The target is ferrous iron transport protein A from Clostridium, a small component of a bacterial iron uptake system. Its binding site combines a loop, the neighboring strands and a helical patch. The binder is an antibody Fv.

Target sequence: MGGIPLTFLNIGEKGIVEIIEGSDTITKRLYEMGINKGSNIEIVKNDFGPLIVSLTGSRIAISKGLAQKILINKR

Starting design: VH: QVQLQESGPGLVKPSETLSLTCTVSGGLINGDSYSWIRQPPGKGLEWIGYIFVNGNTNYNPSLKSRVTISVDTAKNQFSLNLNSVTAADTAVYYCARYEFLYDERTGEDLETEVWGQGTPVTVSS VL: DIVMTQSPLSLPVTPGEPASMSCRSSQSLLEGDDTYTLDWYLQKPGQSPQLLIYLASKRASGVSDRFSGSGSGTNFTLKISRVEAEDVGVYYCMQTVQTYPTFGPGTKVDIK

H: and L: mark the binder's heavy and light chains, and target residues have no prefix. Numbering is sequential along each chain. All structures here are computed, and each effect reflects a model's assessment of the interface rather than a measurement.

At the start, both chains surround F48 in the target's loop. CDR-L1 lies along the strands at K45 and R59, while CDR-H3 reaches the helices at I26, R29 and L66. Each mutant is built on and compared with the reference, the best design so far.

## H:Y98M

H:Y98, in CDR-H3, rests against F48. If we introduce H:Y98M, the prediction is steady binding. Methionine also meets F48, suggesting that an aromatic ring is optional here. CDR-H2 gains contacts with F8, while H:F100 loses its backbone hydrogen bond with G65.

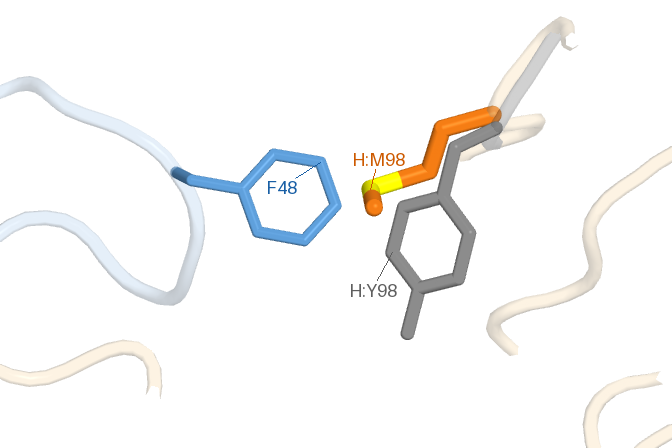
H:Y98M beside F48, with the old side chain in gray, the new one in orange and the target in blue. In every panel, a dashed line is a polar contact in that particular model; a bond that most other predictions lack is treated as absent in the text.

## H:L101F/L:G32A

H:L101 in CDR-H3 grazes S63, and L:G32 in CDR-L1 grazes R59. Against the reference, H:L101F/L:G32A is predicted to be equivalent. Both larger residues stay peripheral, with alanine also brushing V44, so their added bulk probably buries little surface.

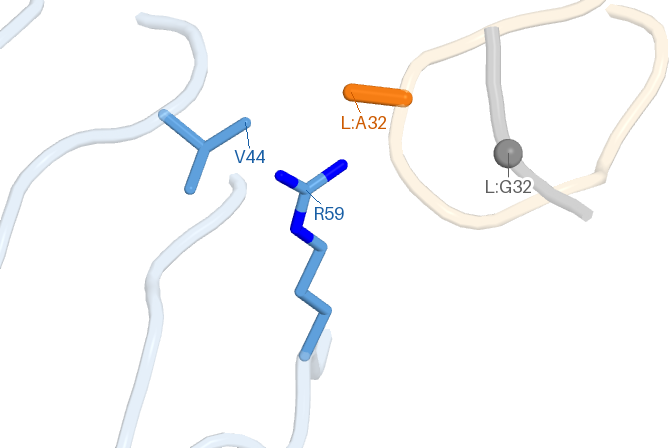
L:G32A with V44 and R59.

## H:F52E/H:L101Y

H:F52 in CDR-H2 lies against D47, while H:L101 skims S63. Under H:F52E/H:L101Y, modelled affinity hardly moves. Glutamate forms a salt bridge with K64, and tyrosine only brushes S63 and G65. The new charge pair may simply offset the lost packing.

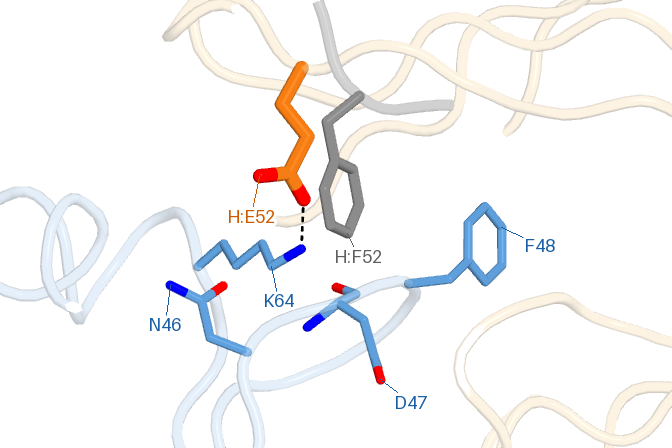
H:F52E with N46, D47, F48 and K64.

## H:F52T

This substitution replaces the same ring beside D47 with a small polar side chain. With H:F52T, expected binding stays level. Threonine makes no lasting target contact, which suggests that the ring contributes little in this reference.

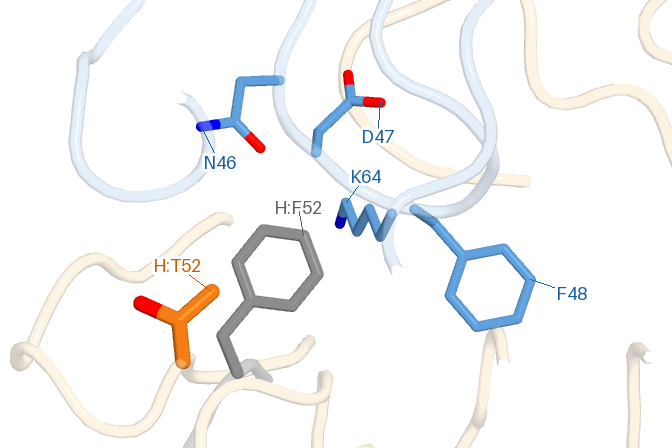
H:F52T with N46, D47, F48 and K64.

## L:D33N

L:D33 in CDR-L1 contacts S58 and shares a backbone hydrogen bond with R59. L:D33N versus the reference is computed to be equivalent. Asparagine only skims R59, I60 and A61, so neither the negative charge nor that hydrogen bond seems essential at this stage.

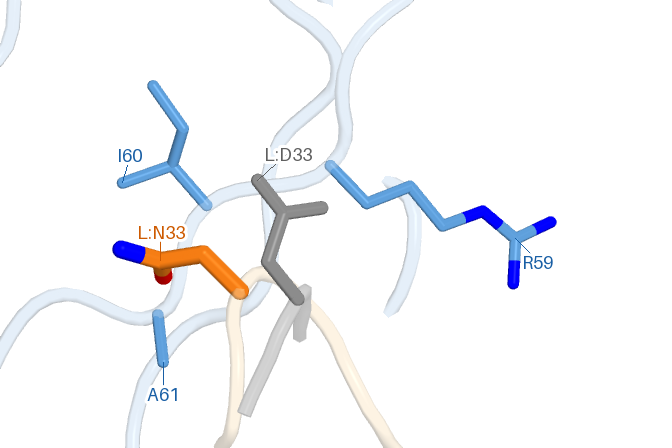
L:D33N with R59, I60 and A61.

## H:E104H

H:E104 in CDR-H3 hydrogen-bonds to S23 and leans on I26. Under H:E104H, predicted affinity moves downward. The complex cannot be placed reliably, so the new contacts are unknown. A shorter, stiffer histidine may be unable to reach S23 as glutamate does.

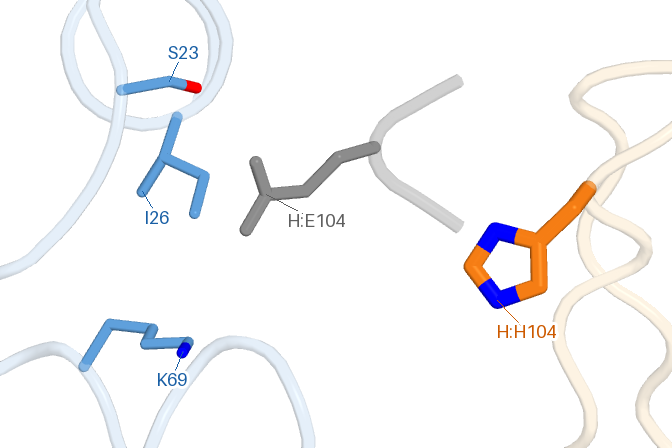
H:E104H overlaid on the reference pose, with S23, I26 and K69.

## L:D33S/L:P101F

L:D33 meets S58 and R59, and L:P101 in CDR-L3 sits against F48. If we introduce L:D33S/L:P101F, the model gives looser binding. No dependable arrangement emerges. Phenylalanine might crowd F48, or serine might unsettle CDR-L1, but their effects cannot be separated.

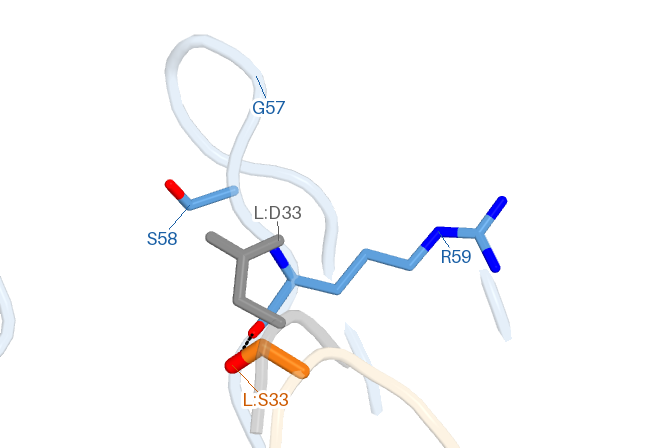
L:D33S with G57, S58 and R59.

## H:Y98L/L:G32E

H:Y98 contacts F48, and L:G32 lies just within reach of R59. Compared with the reference, H:Y98L/L:G32E is predicted to bind far more weakly. Its geometry is uncertain. Since methionine and alanine are tolerated at these respective positions, the trouble could be leucine's branching, glutamate's size and charge, or both.

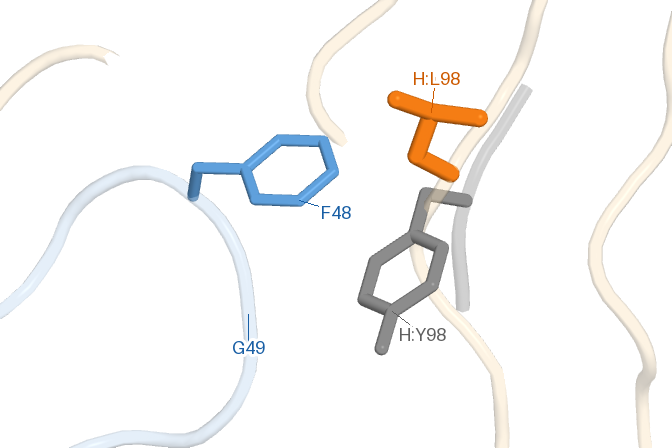
H:Y98L overlaid on the reference pose, with F48 and G49.

## H:D109W

H:D109 in CDR-H3 forms a salt bridge with R29. Under H:D109W, computed affinity falls. The model settles on no clear binding mode. Tryptophan cannot keep the salt bridge, but its bulk beside the helices is at least as plausible a cause.

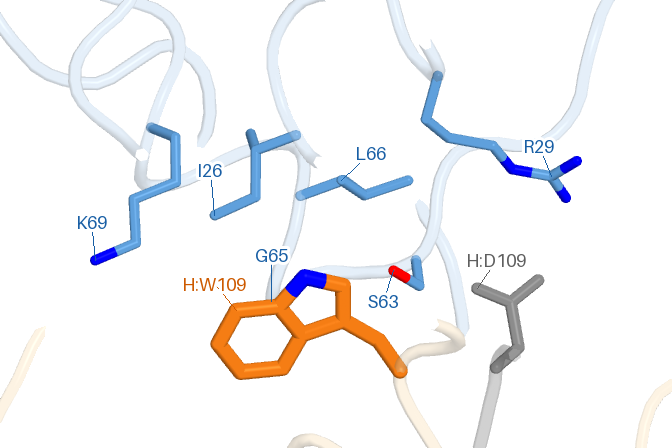
H:D109W with I26, R29, S63 and L66.

## L:L55I

L:L55 in CDR-L2 touches P50. If we introduce L:L55I, predicted binding holds steady. Isoleucine keeps that contact, so either aliphatic shape appears to suit the proline ring. The starting design remains the reference.

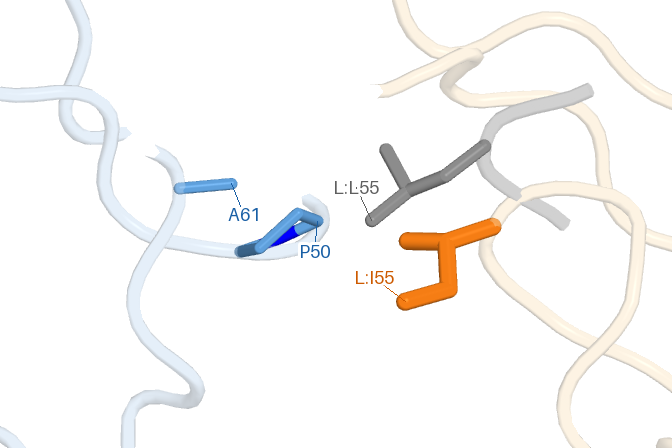
L:L55I with P50 and A61.

## L:T37Y

L:T37 in CDR-L1 makes only glancing contact with K45. Against the reference, L:T37Y is predicted to bind more strongly, and it becomes the new reference.

Tyrosine lies against K45, P50 and I52 and hydrogen-bonds to the backbone of P50. It probably fills space that threonine cannot reach, with the ring covering nonpolar surface and the hydroxyl suited to a backbone carbonyl. Nearby, L:T35 gains contact with I52. The improvement comes despite losing the salt bridge from L:E31 to K45 and the backbone bond from H:F100 to G65.

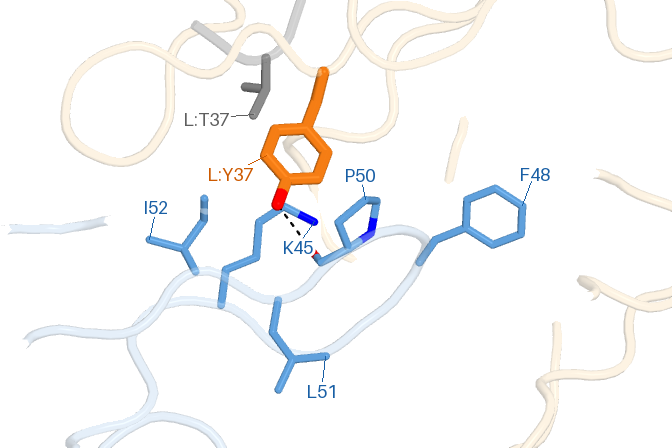
L:T37Y with K45, P50 and I52.

## L:P101L

L:P101 is part of the wall around F48. Under L:P101L, modelled affinity moves upward, and the substitution joins L:T37Y in the reference.

Leucine still contacts F48, and its flexible hydrophobic side chain may fit the ring better than proline does. The heavy chain adjusts too: H:D32 forms a salt bridge with K64, H:F100 regains its bond with G65, and H:W47 leaves F48. Some of the benefit may therefore be indirect.

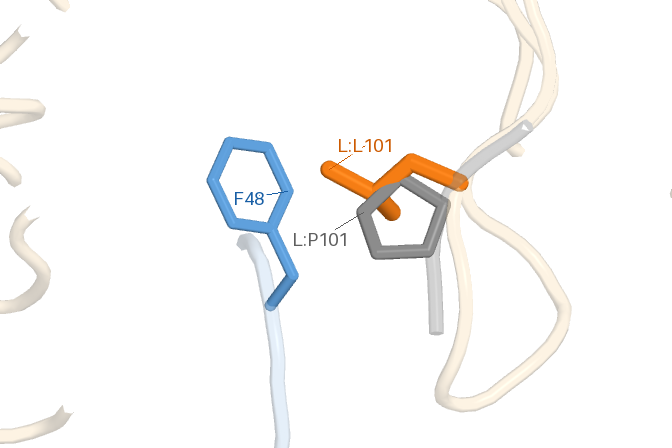
L:P101L with F48.

## H:Y98R/H:D109P

In the current reference, H:Y98 contacts F48, while H:D109 now touches and hydrogen-bonds to S63. If we introduce H:Y98R/H:D109P, the prediction is tighter binding, and both substitutions are carried forward.

Arginine lies against F48 and proline against S63. H:S33 joins the enclosure of F48, H:F52 meets K64, and the H:L101 backbone bonds to S63, although H:D32 loses its salt bridge. Arginine could offer a cation–π interaction, and proline could stiffen CDR-H3 without tryptophan's bulk. Neither is tested alone, so the credit belongs to the pair.

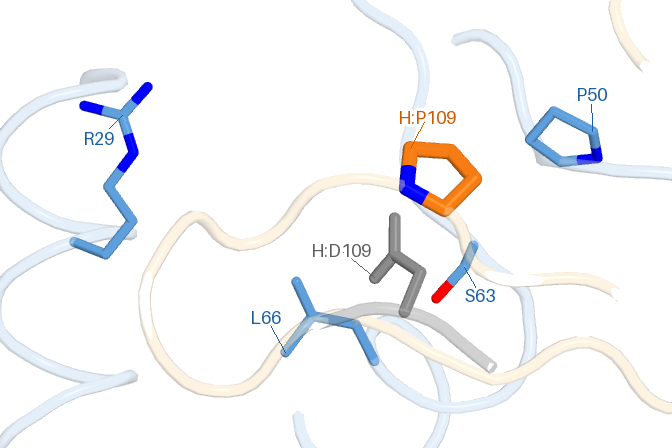
H:D109P with R29, P50, S63 and L66.

## H:N58Q

H:N58 in CDR-H2 has no persistent contact with the target. H:N58Q versus the reference gives far weaker predicted binding. No reliable pose results, and the contacts do not explain why one extra methylene costs so much.

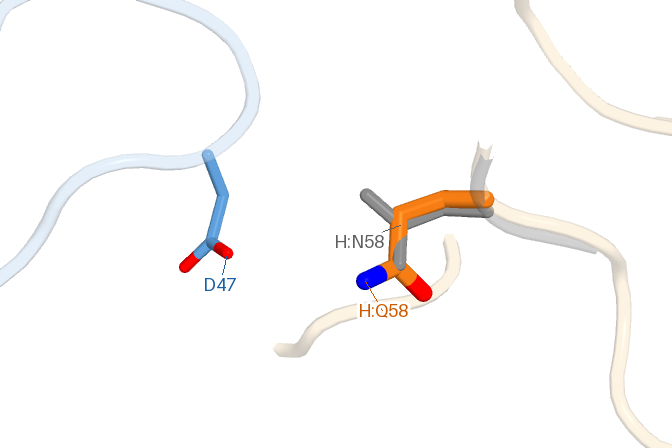
H:N58Q overlaid on the reference pose, with D47.

## L:Y37T

L:Y37 covers K45, P50 and I52 and bonds to the P50 backbone. Under the reversion L:Y37T, expected affinity drops. Threonine keeps only the packing against P50, and L:T35 loses I52. The salt bridge from L:E31 to K45 returns, suggesting again that it is worth less than the tyrosine's contacts.

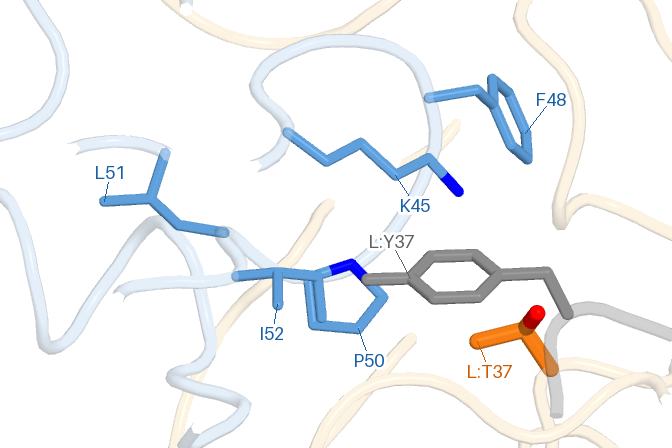
L:Y37T with K45, P50 and I52.

## L:E31I

L:E31 in CDR-L1 rests against K45 and I52. If we introduce L:E31I, computed binding is much looser. Isoleucine keeps I52 but loses K45, and L:D33 gives up its contact with S58 and its hydrogen bonds to R59. A branched, nonpolar residue may suit the nearby lysine poorly and shift the loop. Because L:D33N tolerates similar losses in the starting design, those at L:D33 may be only part of the cause.

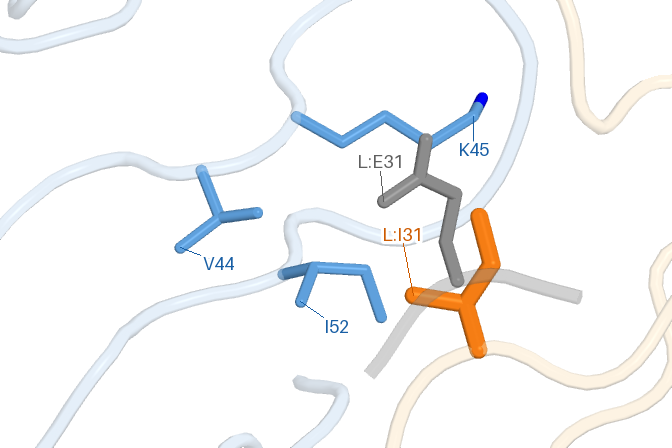
L:E31I with V44, K45 and I52.

## H:F100V/L:D33G

H:F100 in CDR-H3 contacts F48, G49 and K64 and shares a backbone bond with G65, while L:D33 holds S58 and R59. Against the reference, H:F100V/L:D33G is predicted to be far weaker. The mutant has no trustworthy placement. Valine may leave a gap beside F48 and glycine may loosen CDR-L1, but either could dominate.

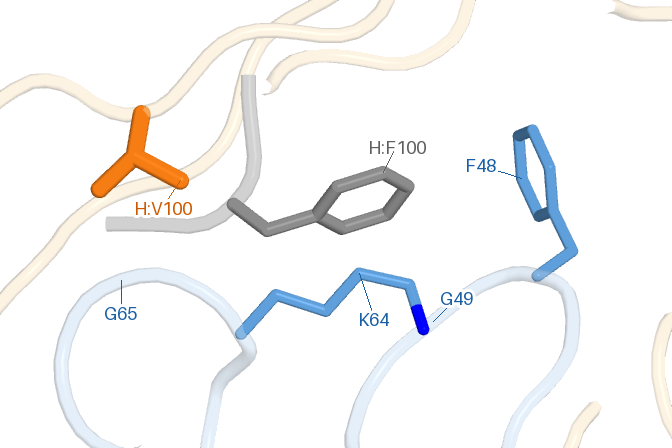
H:F100V overlaid on the reference pose, with F48, G49, K64 and G65.

## L:Y37E

The ring of L:Y37 spans K45, P50 and I52. Under L:Y37E, predicted affinity falls steeply. Glutamate makes a salt bridge with K45, but gives up the ring's packing and the bond to P50, and brings its charge close to D47. Several CDR-H3 contacts also disappear. Lost packing and repulsion from D47 probably outweigh the new ion pair.

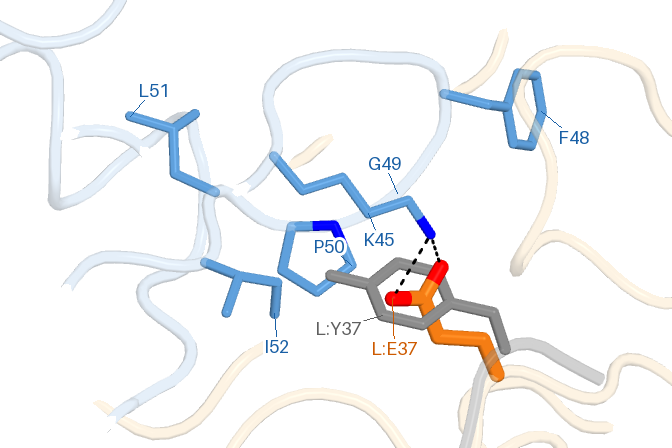
L:Y37E with K45, F48, P50 and I52.

## The resulting design

The best design carries H:Y98R/H:D109P/L:T37Y/L:P101L. It is predicted to bind far better than the start, and its interface is modelled with confidence.

Final sequence: VH: QVQLQESGPGLVKPSETLSLTCTVSGGLINGDSYSWIRQPPGKGLEWIGYIFVNGNTNYNPSLKSRVTISVDTAKNQFSLNLNSVTAADTAVYYCARREFLYDERTGEPLETEVWGQGTPVTVSS VL: DIVMTQSPLSLPVTPGEPASMSCRSSQSLLEGDDTYYLDWYLQKPGQSPQLLIYLASKRASGVSDRFSGSGSGTNFTLKISRVEAEDVGVYYCMQTVQTYLTFGPGTKVDIK

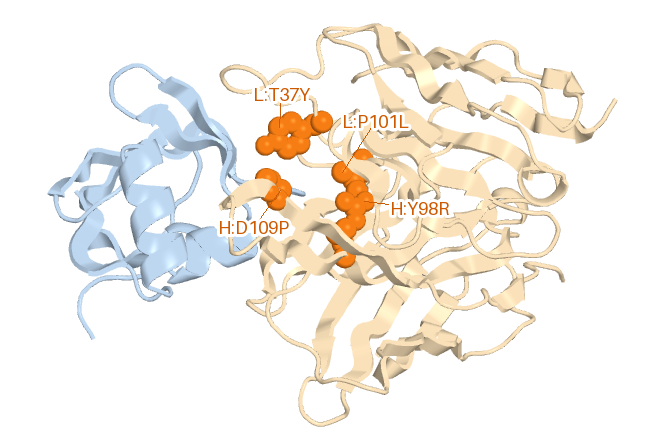
The final complex, with the target in pale blue, the binder in pale orange and the substituted side chains as orange spheres.

The predictions favor a binder that encloses F48, here with H:S33, H:Y50, H:R98, H:F100, L:T96 and L:L101. They prefer leucine to proline at L:101, and support arginine at H:98 together with proline at H:109. The clearest preference is for tyrosine at L:37, which combines packing across K45, P50 and I52 with a hydrogen bond to the target's backbone.

They also favor keeping glutamate at L:31 beside K45, glutamate at H:104 beside S23, and asparagine at H:58 despite its lack of steady contacts. The ring at H:100 looks worth preserving, though that evidence comes from a double mutant. In the starting design, H:52, H:101 and L:55 accept changes without predicted gain.

The choices to avoid, by these predictions, are a small or acidic residue at L:37, a branched hydrophobe at L:31 and a bulky ring at H:109. Around K45, they favor close packing over a salt bridge gained at its expense.